# Mutating a nanobody against the protease Prp

The target is the ribosomal processing cysteine protease Prp from Eubacteriales.

Target sequence: MIEVSVQKDSISVIGHAGYAPPGQDIVCSAVTTHVQALAASIDNLTDDTPDYTIAPGVFILKIKDLSEKSRTLVDSFFIGICGIVDAYSDYVRIV

Starting nanobody, numbered sequentially along the chain: EVQLVESGGGLVQAGGSLRLSCVASGITVSDSFLAWYRQPPGNERDWVATILKKDIHYADSVKGRFTVSRDNAKNTLYLQMNSLEPEDTATYYCWDFYEDIWGQGTLVTVSS

Predicted structure:
Amino acid sequence: MIEVSVQKDSISVIGHAGYAPPGQDIVCSAVTTHVQALAASIDNLTDDTPDYTIAPGVFILKIKDLSEKSRTLVDSFFIGICGIVDAYSDYVRIV
Amino acid sequence: EVQLVESGGGLVQAGGSLRLSCVASGITVSDSFLAWYRQPPGNERDWVATILKKDIHYADSVKGRFTVSRDNAKNTLYLQMNSLEPEDTATYYCWDFYEDIWGQGTLVTVSS
């Protein structure tokens, strides 16, 4: 199960989908792509400096003081994540 | 100061309908990332629906029965609940993502 949560100043994506073995888990791959694209997009498309942590089964992005461009990218991220939740609700949920 | 105030809850028979309201102040509903959550008695809070601009998503358990909408003139978010089931009994909350602000909740009780 992957849990997506929002706290006061951060977004977290915690856990593993368990859809398939590592290297074959398309749900984990889809979520990982969204989190990595968000971090890279903020860094490359805005003047903000992304503050994020990546470890096995953990992604945390600090969202304090985001510019309008970065908020648009965060909105885009959640549109994508909600689409994955719609398709794979047994493996990814919003908390 | 940002505030969210839910209303419209009550007692309804199974198969019935209710419309919940979330009146916002300090934010503009049309520009906000908002959600509906519910907490059944003695259970965890569950996600119900999310609205961001034109993008609206529903939990599987409410798809086809619940509809989210806005009235921008009244700065109000709505949850239209149809074909209610006893399992829909919960306190319903609206939530603002970026402000991390919850309303006080409104109780919905669905009797068999």

Every structure and every effect on binding described here comes from computation, not from experiment.

## Variant 1

Problem: What happens to binding when the nanobody carries lysine in place of Leu52 and asparagine in place of Phe97?

Solution: It probably deteriorates sharply against the starting design, which is the first template. Leu52 in CDR2 rests on target Asp75 and Ile79, and Phe97 in CDR3 on target Val6, Ile11 and Phe78. No reliable pose emerges, perhaps because polar replacements suit these largely hydrophobic surfaces poorly.

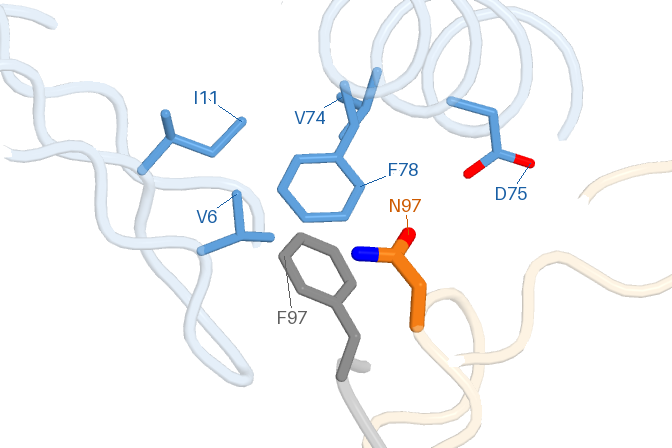
Asparagine (orange) in place of Phe97 (gray), with target Val6, Ile11 and Phe78 (blue). Throughout, dashed lines are the polar contacts of just the one model drawn; the text goes by what most predictions agree on, which may be fewer bonds.

## Variant 2

Problem: With aspartate in place of Tyr98 and glutamate in place of Asp100, does the variant retain, exceed or fall short of the template's binding?

Solution: It is predicted to fall far short. In the template's CDR3, Tyr98 lies against target Arg71 and Val74 and hydrogen-bonds to the Arg71 backbone and Asp75, while Asp100 touches target Lys8. The variant's placement is uncertain, but the new aspartate lacks a ring and may repel target Asp75.

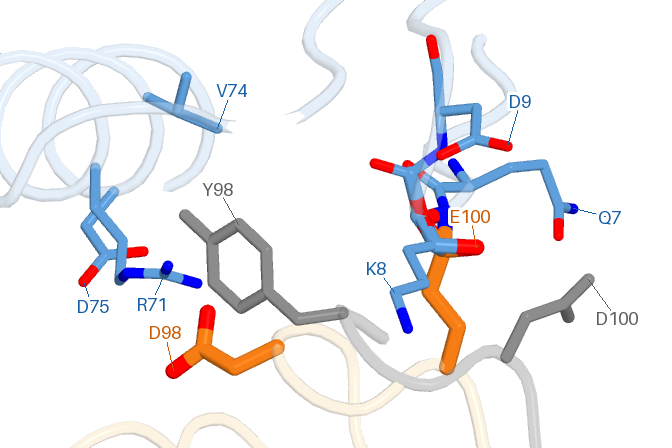
Aspartate in place of Tyr98 and glutamate in place of Asp100, with target Lys8, Arg71 and Asp75.

## Variant 3

Problem: Do valine in place of Phe33 and phenylalanine in place of Tyr98 hurt binding?

Solution: Yes, predicted binding suffers badly, with no dependable pose. Valine may not reach target Phe78 as Phe33 does from CDR1, and phenylalanine lacks Tyr98's hydrogen-bonding hydroxyl.

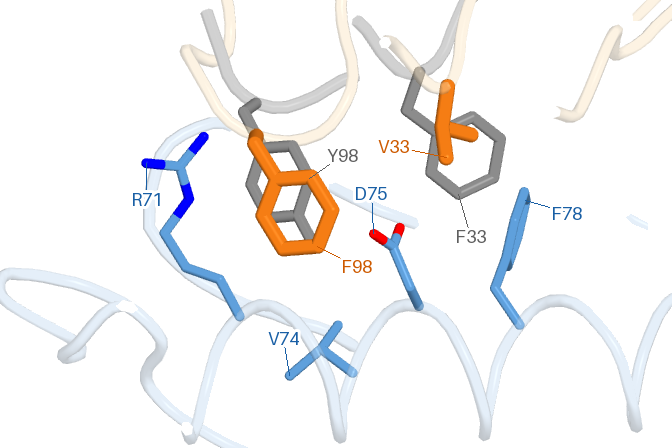
Valine in place of Phe33 and phenylalanine in place of Tyr98, with target Asp75 and Phe78.

## Variant 4

Problem: True or false: phenylalanine in place of both Leu52 and Tyr98 would boost affinity.

Solution: False; predicted affinity drops steeply, and the complex cannot be modelled with confidence. The hydroxyl is again missing, and a ring at binder position 52 may crowd target Asp75 and Ile79.

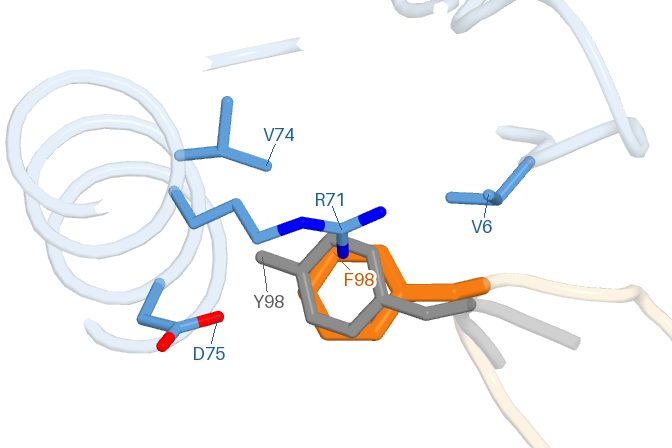
Phenylalanine in place of Tyr98, with target Arg71, Val74 and Asp75.

## Variant 5

Problem: What happens to binding with glycine in place of His57 and glutamine in place of Tyr98?

Solution: It probably deteriorates. His57 in CDR2 sits against target Cys82 and hydrogen-bonds to target Asp86. No trustworthy pose shows the new contacts, but glycine has no side chain to offer, and glutamine presumably cannot match the tyrosine ring's packing.

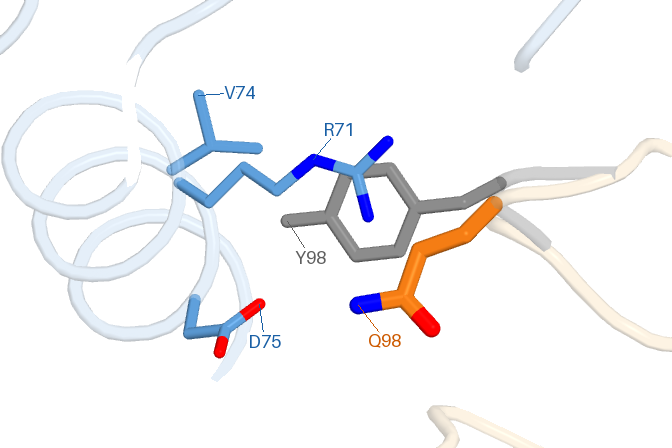
Glutamine in place of Tyr98, laid onto the template's pose, with target Arg71, Val74 and Asp75.

## Variant 6

Problem: Determine whether glycine in place of Phe33 leaves binding above, below or level with the template's.

Solution: Predicted binding falls far below it, and no clear pose remains. This lone mutation removes the ring that meets target Phe78, suggesting that the contact matters, although glycine may also loosen CDR1.

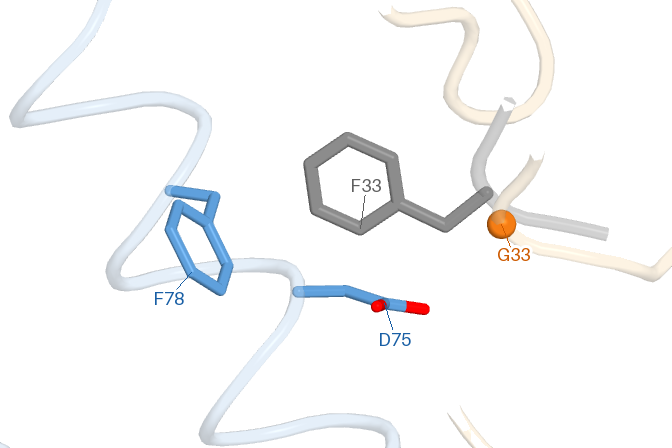
Glycine in place of Phe33, with target Asp75 and Phe78.

## Variant 7

Problem: Do tyrosine in place of Leu52 and isoleucine in place of Asp55 hurt binding?

Solution: Yes, the predicted loss is large. Both original CDR2 residues touch target Ile79. Tyrosine may be too bulky against that helix, but without a credible pose neither mutation can be singled out.

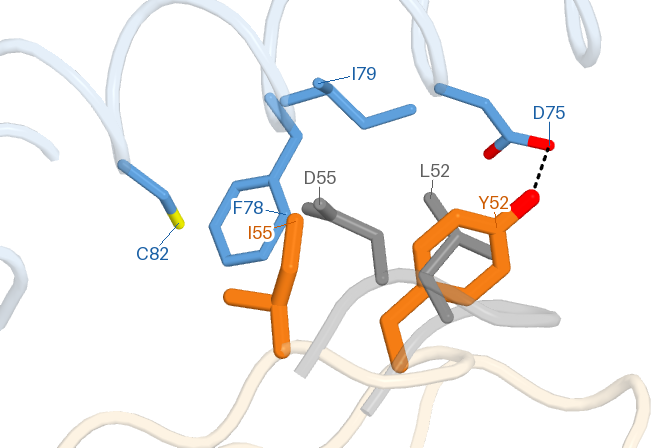
Tyrosine in place of Leu52 and isoleucine in place of Asp55, with target Asp75, Ile79 and Cys82.

## Variant 8

Problem: True or false: aspartate in place of Leu52 and phenylalanine in place of Tyr98 would raise affinity.

Solution: False; computed affinity falls heavily, and the pose is unresolved. Besides losing the hydroxyl, the binder brings a negative charge toward target Asp75, which plausibly repels it.

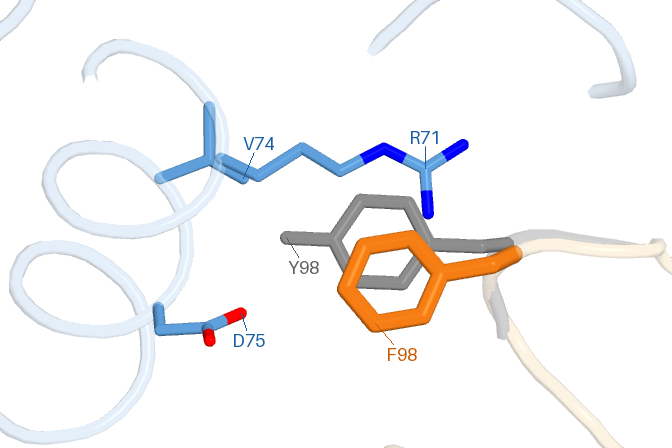
Phenylalanine in place of Tyr98, laid onto the template's pose, with target Arg71, Val74 and Asp75.

## Variant 9

Problem: How does binding respond to glycine in place of Phe33, lysine in place of Phe97 and isoleucine in place of Tyr98?

Solution: It probably deteriorates severely. The three rings that covered target Val6, Ile11, Val74 and Phe78 disappear together, which may explain why no convincing pose is found.

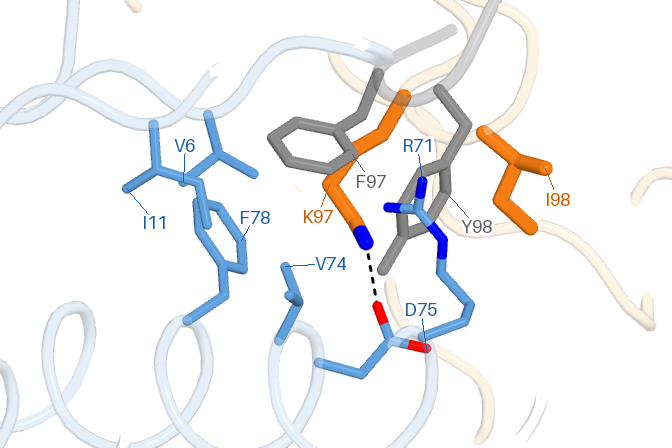
Lysine in place of Phe97 and isoleucine in place of Tyr98, with target Val6, Val74 and Phe78.

## Variant 10

Problem: With isoleucine in place of Phe97 and phenylalanine in place of Tyr98, does the variant retain, exceed or fall short of the template's binding?

Solution: It is predicted to retain it, and the template stays. Ile97 keeps only target Phe78, while Phe98 leaves target Arg71, Val74 and Asp75 for Val6, Phe78 and a backbone hydrogen bond with Lys8. Binder Phe33 and Tyr37 gain contacts as Leu52, Asp55 and Trp95 lose some, so the rearrangement appears to break even.

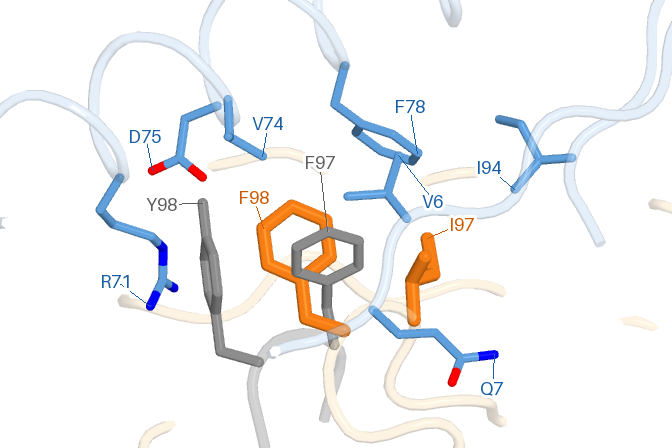
Isoleucine in place of Phe97 and phenylalanine in place of Tyr98, with target Val6, Asp75 and Phe78.

## Variant 11

Problem: Do glutamate in place of Ser30, phenylalanine in place of Asp55 and alanine in place of Ile56 hurt binding?

Solution: No, predicted binding is essentially unchanged, and the mutations are not kept. Binder positions 30 and 56 make no lasting contact before or after. Phe55 keeps target Ile79 and adds Cys82, binder Thr50 reaches target Phe78, and binder Phe97 trades Phe78 for target Ile63, with no evident net benefit.

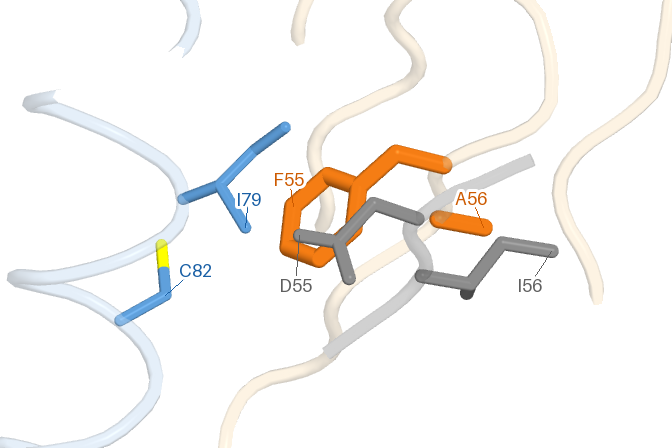
Phenylalanine in place of Asp55 and alanine in place of Ile56, with target Ile79 and Cys82.

## Variant 12

Problem: True or false: phenylalanine in place of Tyr98, alone, would boost affinity.

Solution: False; predicted affinity plunges, leaving no reliable pose. Only the hydroxyl is removed, so Tyr98's hydrogen bonds to target Arg71 and Asp75 seem important. Variant 10 tolerates the same loss, apparently because Ile97 permits another arrangement.

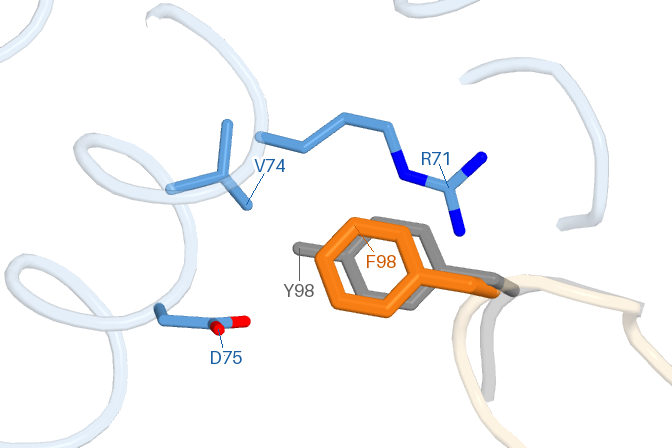
Phenylalanine in place of Tyr98, with target Arg71, Val74 and Asp75.

## Variant 13

Problem: What happens to binding with histidine in place of Phe33 and isoleucine in place of Leu52?

Solution: It probably improves, and this variant becomes the template. His33 keeps a ring against target Phe78 and adds a hydrogen bond to target Asp75, which phenylalanine's side chain cannot make. Ile52 holds target Asp75 and Ile79 and gains Phe78, while binder Phe97 picks up target Ile63. Either mutation, or both, may be responsible.

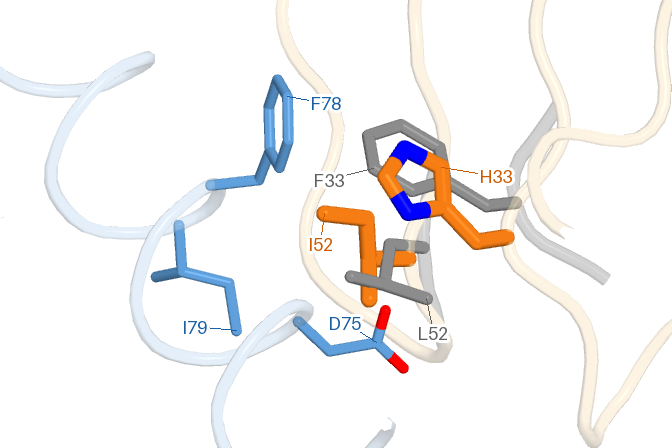
Histidine in place of Phe33 and isoleucine in place of Leu52, with target Asp75, Phe78 and Ile79.

## Variant 14

Problem: With valine in place of Asp55, glutamine in place of His57 and isoleucine in place of Phe97, does the variant retain, exceed or fall short of the new template's binding?

Solution: It is predicted to exceed it, and all three mutations join the template. Val55 touches target Cys82 as well as Ile79, a nonpolar patch likely to suit it better than aspartate. Gln57 preserves the hydrogen bond to target Asp86, adds one to the Cys82 backbone and reaches Ile94. The smaller Ile97 keeps target Val6 and Ile63 but gives up Ile11, Val74 and Phe78.

The pose also shifts, and binder Asp60 and Lys63 lose polar links to target Ser89 and Asp86. The gain cannot be assigned to one mutation.

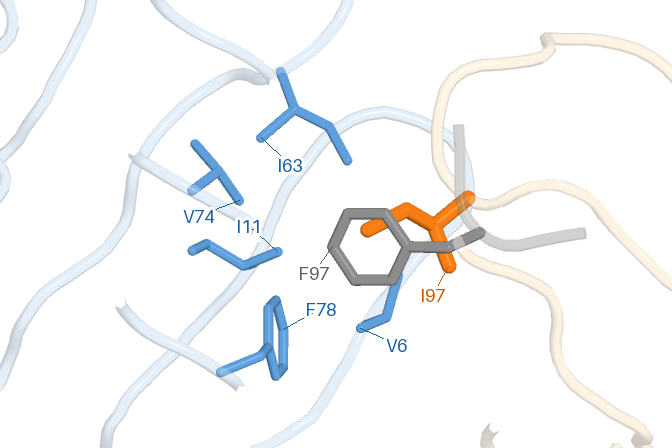
Isoleucine in place of Phe97, with target Val6, Ile11, Ile63, Val74 and Phe78.

## Variant 15

Problem: Does serine in place of Asp100 hurt binding?

Solution: No, it is predicted to help, and serine enters the template. Asp100's salt bridge with target Lys64 gives way to a hydrogen bond from Ser100 to target Asp9. A small neutral side chain may fit these mixed charges better than a carboxylate, which Asp9 could repel.

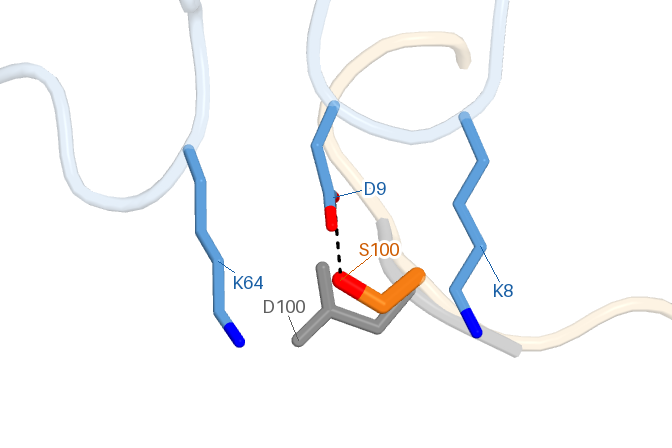
Serine in place of Asp100, with target Lys8, Asp9 and Lys64.

## Variant 16

Problem: True or false: asparagine in place of His33 and arginine in place of Ser100 would raise affinity.

Solution: False; modelled affinity goes down sharply. Asn33 still hydrogen-bonds to target Asp75 but loses histidine's packing there and on target Phe78. Arg100 forms a salt bridge with target Asp9 and lies against Lys8, Ile63 and Lys64, while binder Tyr98 loses target Ile63. The missing ring, or positive charge beside two lysines, may outweigh the added contacts.

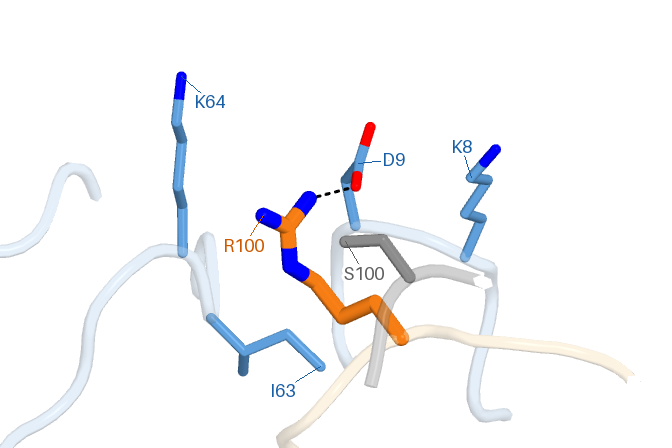
Arginine in place of Ser100, with target Lys8, Asp9, Ile63 and Lys64.

## Variant 17

Problem: What happens to binding with isoleucine in place of His33, histidine in place of Tyr98 and glutamate in place of Ser100?

Solution: It probably deteriorates greatly, and the pose is uncertain. Isoleucine cannot reproduce His33's hydrogen bond to target Asp75, histidine may be too short to make Tyr98's bonds, and glutamate returns negative charge near target Asp9.

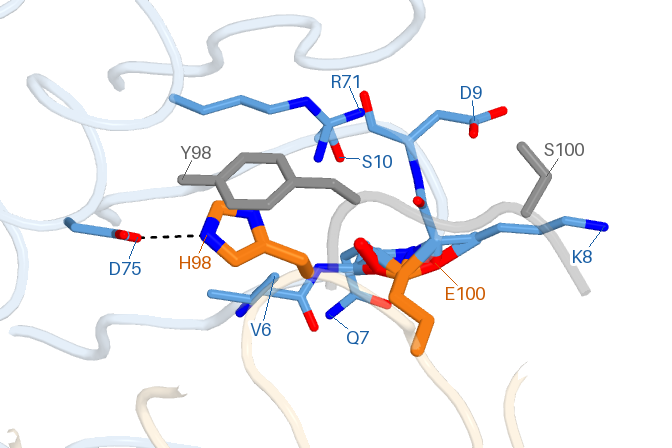
Histidine in place of Tyr98 and glutamate in place of Ser100, with target Asp9, Arg71 and Asp75.

## Variant 18

Problem: With isoleucine in place of His33, histidine in place of Gln57 and arginine in place of Ser100, does the variant retain, exceed or fall short of the template's binding?

Solution: It is expected to fall far short, with no dependable pose. The replaced residues hydrogen-bond to target Asp75, Asp86 and Asp9, respectively. Histidine serves at position 57 in earlier templates, so the other two mutations are likelier causes, though neither is tested alone.

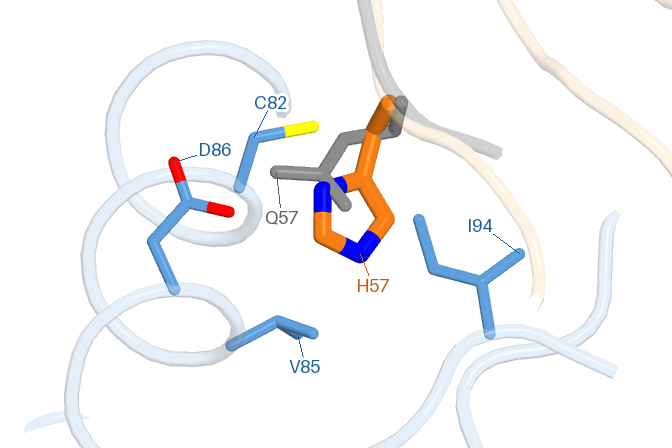
Histidine in place of Gln57, with target Cys82, Asp86 and Ile94.

## What this target wants from a binder

The best design is variant 15, predicted to bind far better than the start and in a confidently modelled pose. It carries His33, Ile52, Val55, Gln57, Ile97 and Ser100.

Final sequence: EVQLVESGGGLVQAGGSLRLSCVASGITVSDSHLAWYRQPPGNERDWVATIIKKVIQYADSVKGRFTVSRDNAKNTLYLQMNSLEPEDTATYYCWDIYESIWGQGTLVTVSS

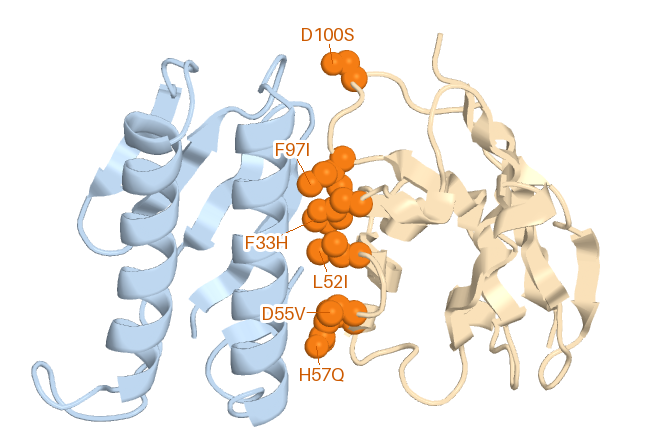
The final complex, with the target pale blue, the binder pale orange and the mutated side chains as orange spheres.

The predictions favor a binder that covers the target's helical face from Arg71 to Asp86 and hydrogen-bonds to both Asp75 and Asp86. Binder Tyr98 and His33 each combine ring packing with a bond to target Asp75, and Gln57 serves target Asp86. The evidence is most direct for Tyr98's hydroxyl and for keeping a side chain at position 33.

They also favor modest aliphatic side chains at binder positions 52 and 55, over target Phe78, Ile79 and Cys82, and at 97, against target Val6 and Ile63, though these are only tested in combinations. At position 100, small neutral serine is preferred beside target Asp9. Unchanged binder Arg45, Trp47 and Trp95 complete the interface around target Val6 and Ile94.

The predictions discourage removing the ring at binder position 33 or replacing Tyr98, whose loss is tolerated only once, in a rearranged interface. Charged or aromatic residues at 52 and long charged residues at 100 also look best avoided, although each appears only alongside other mutations.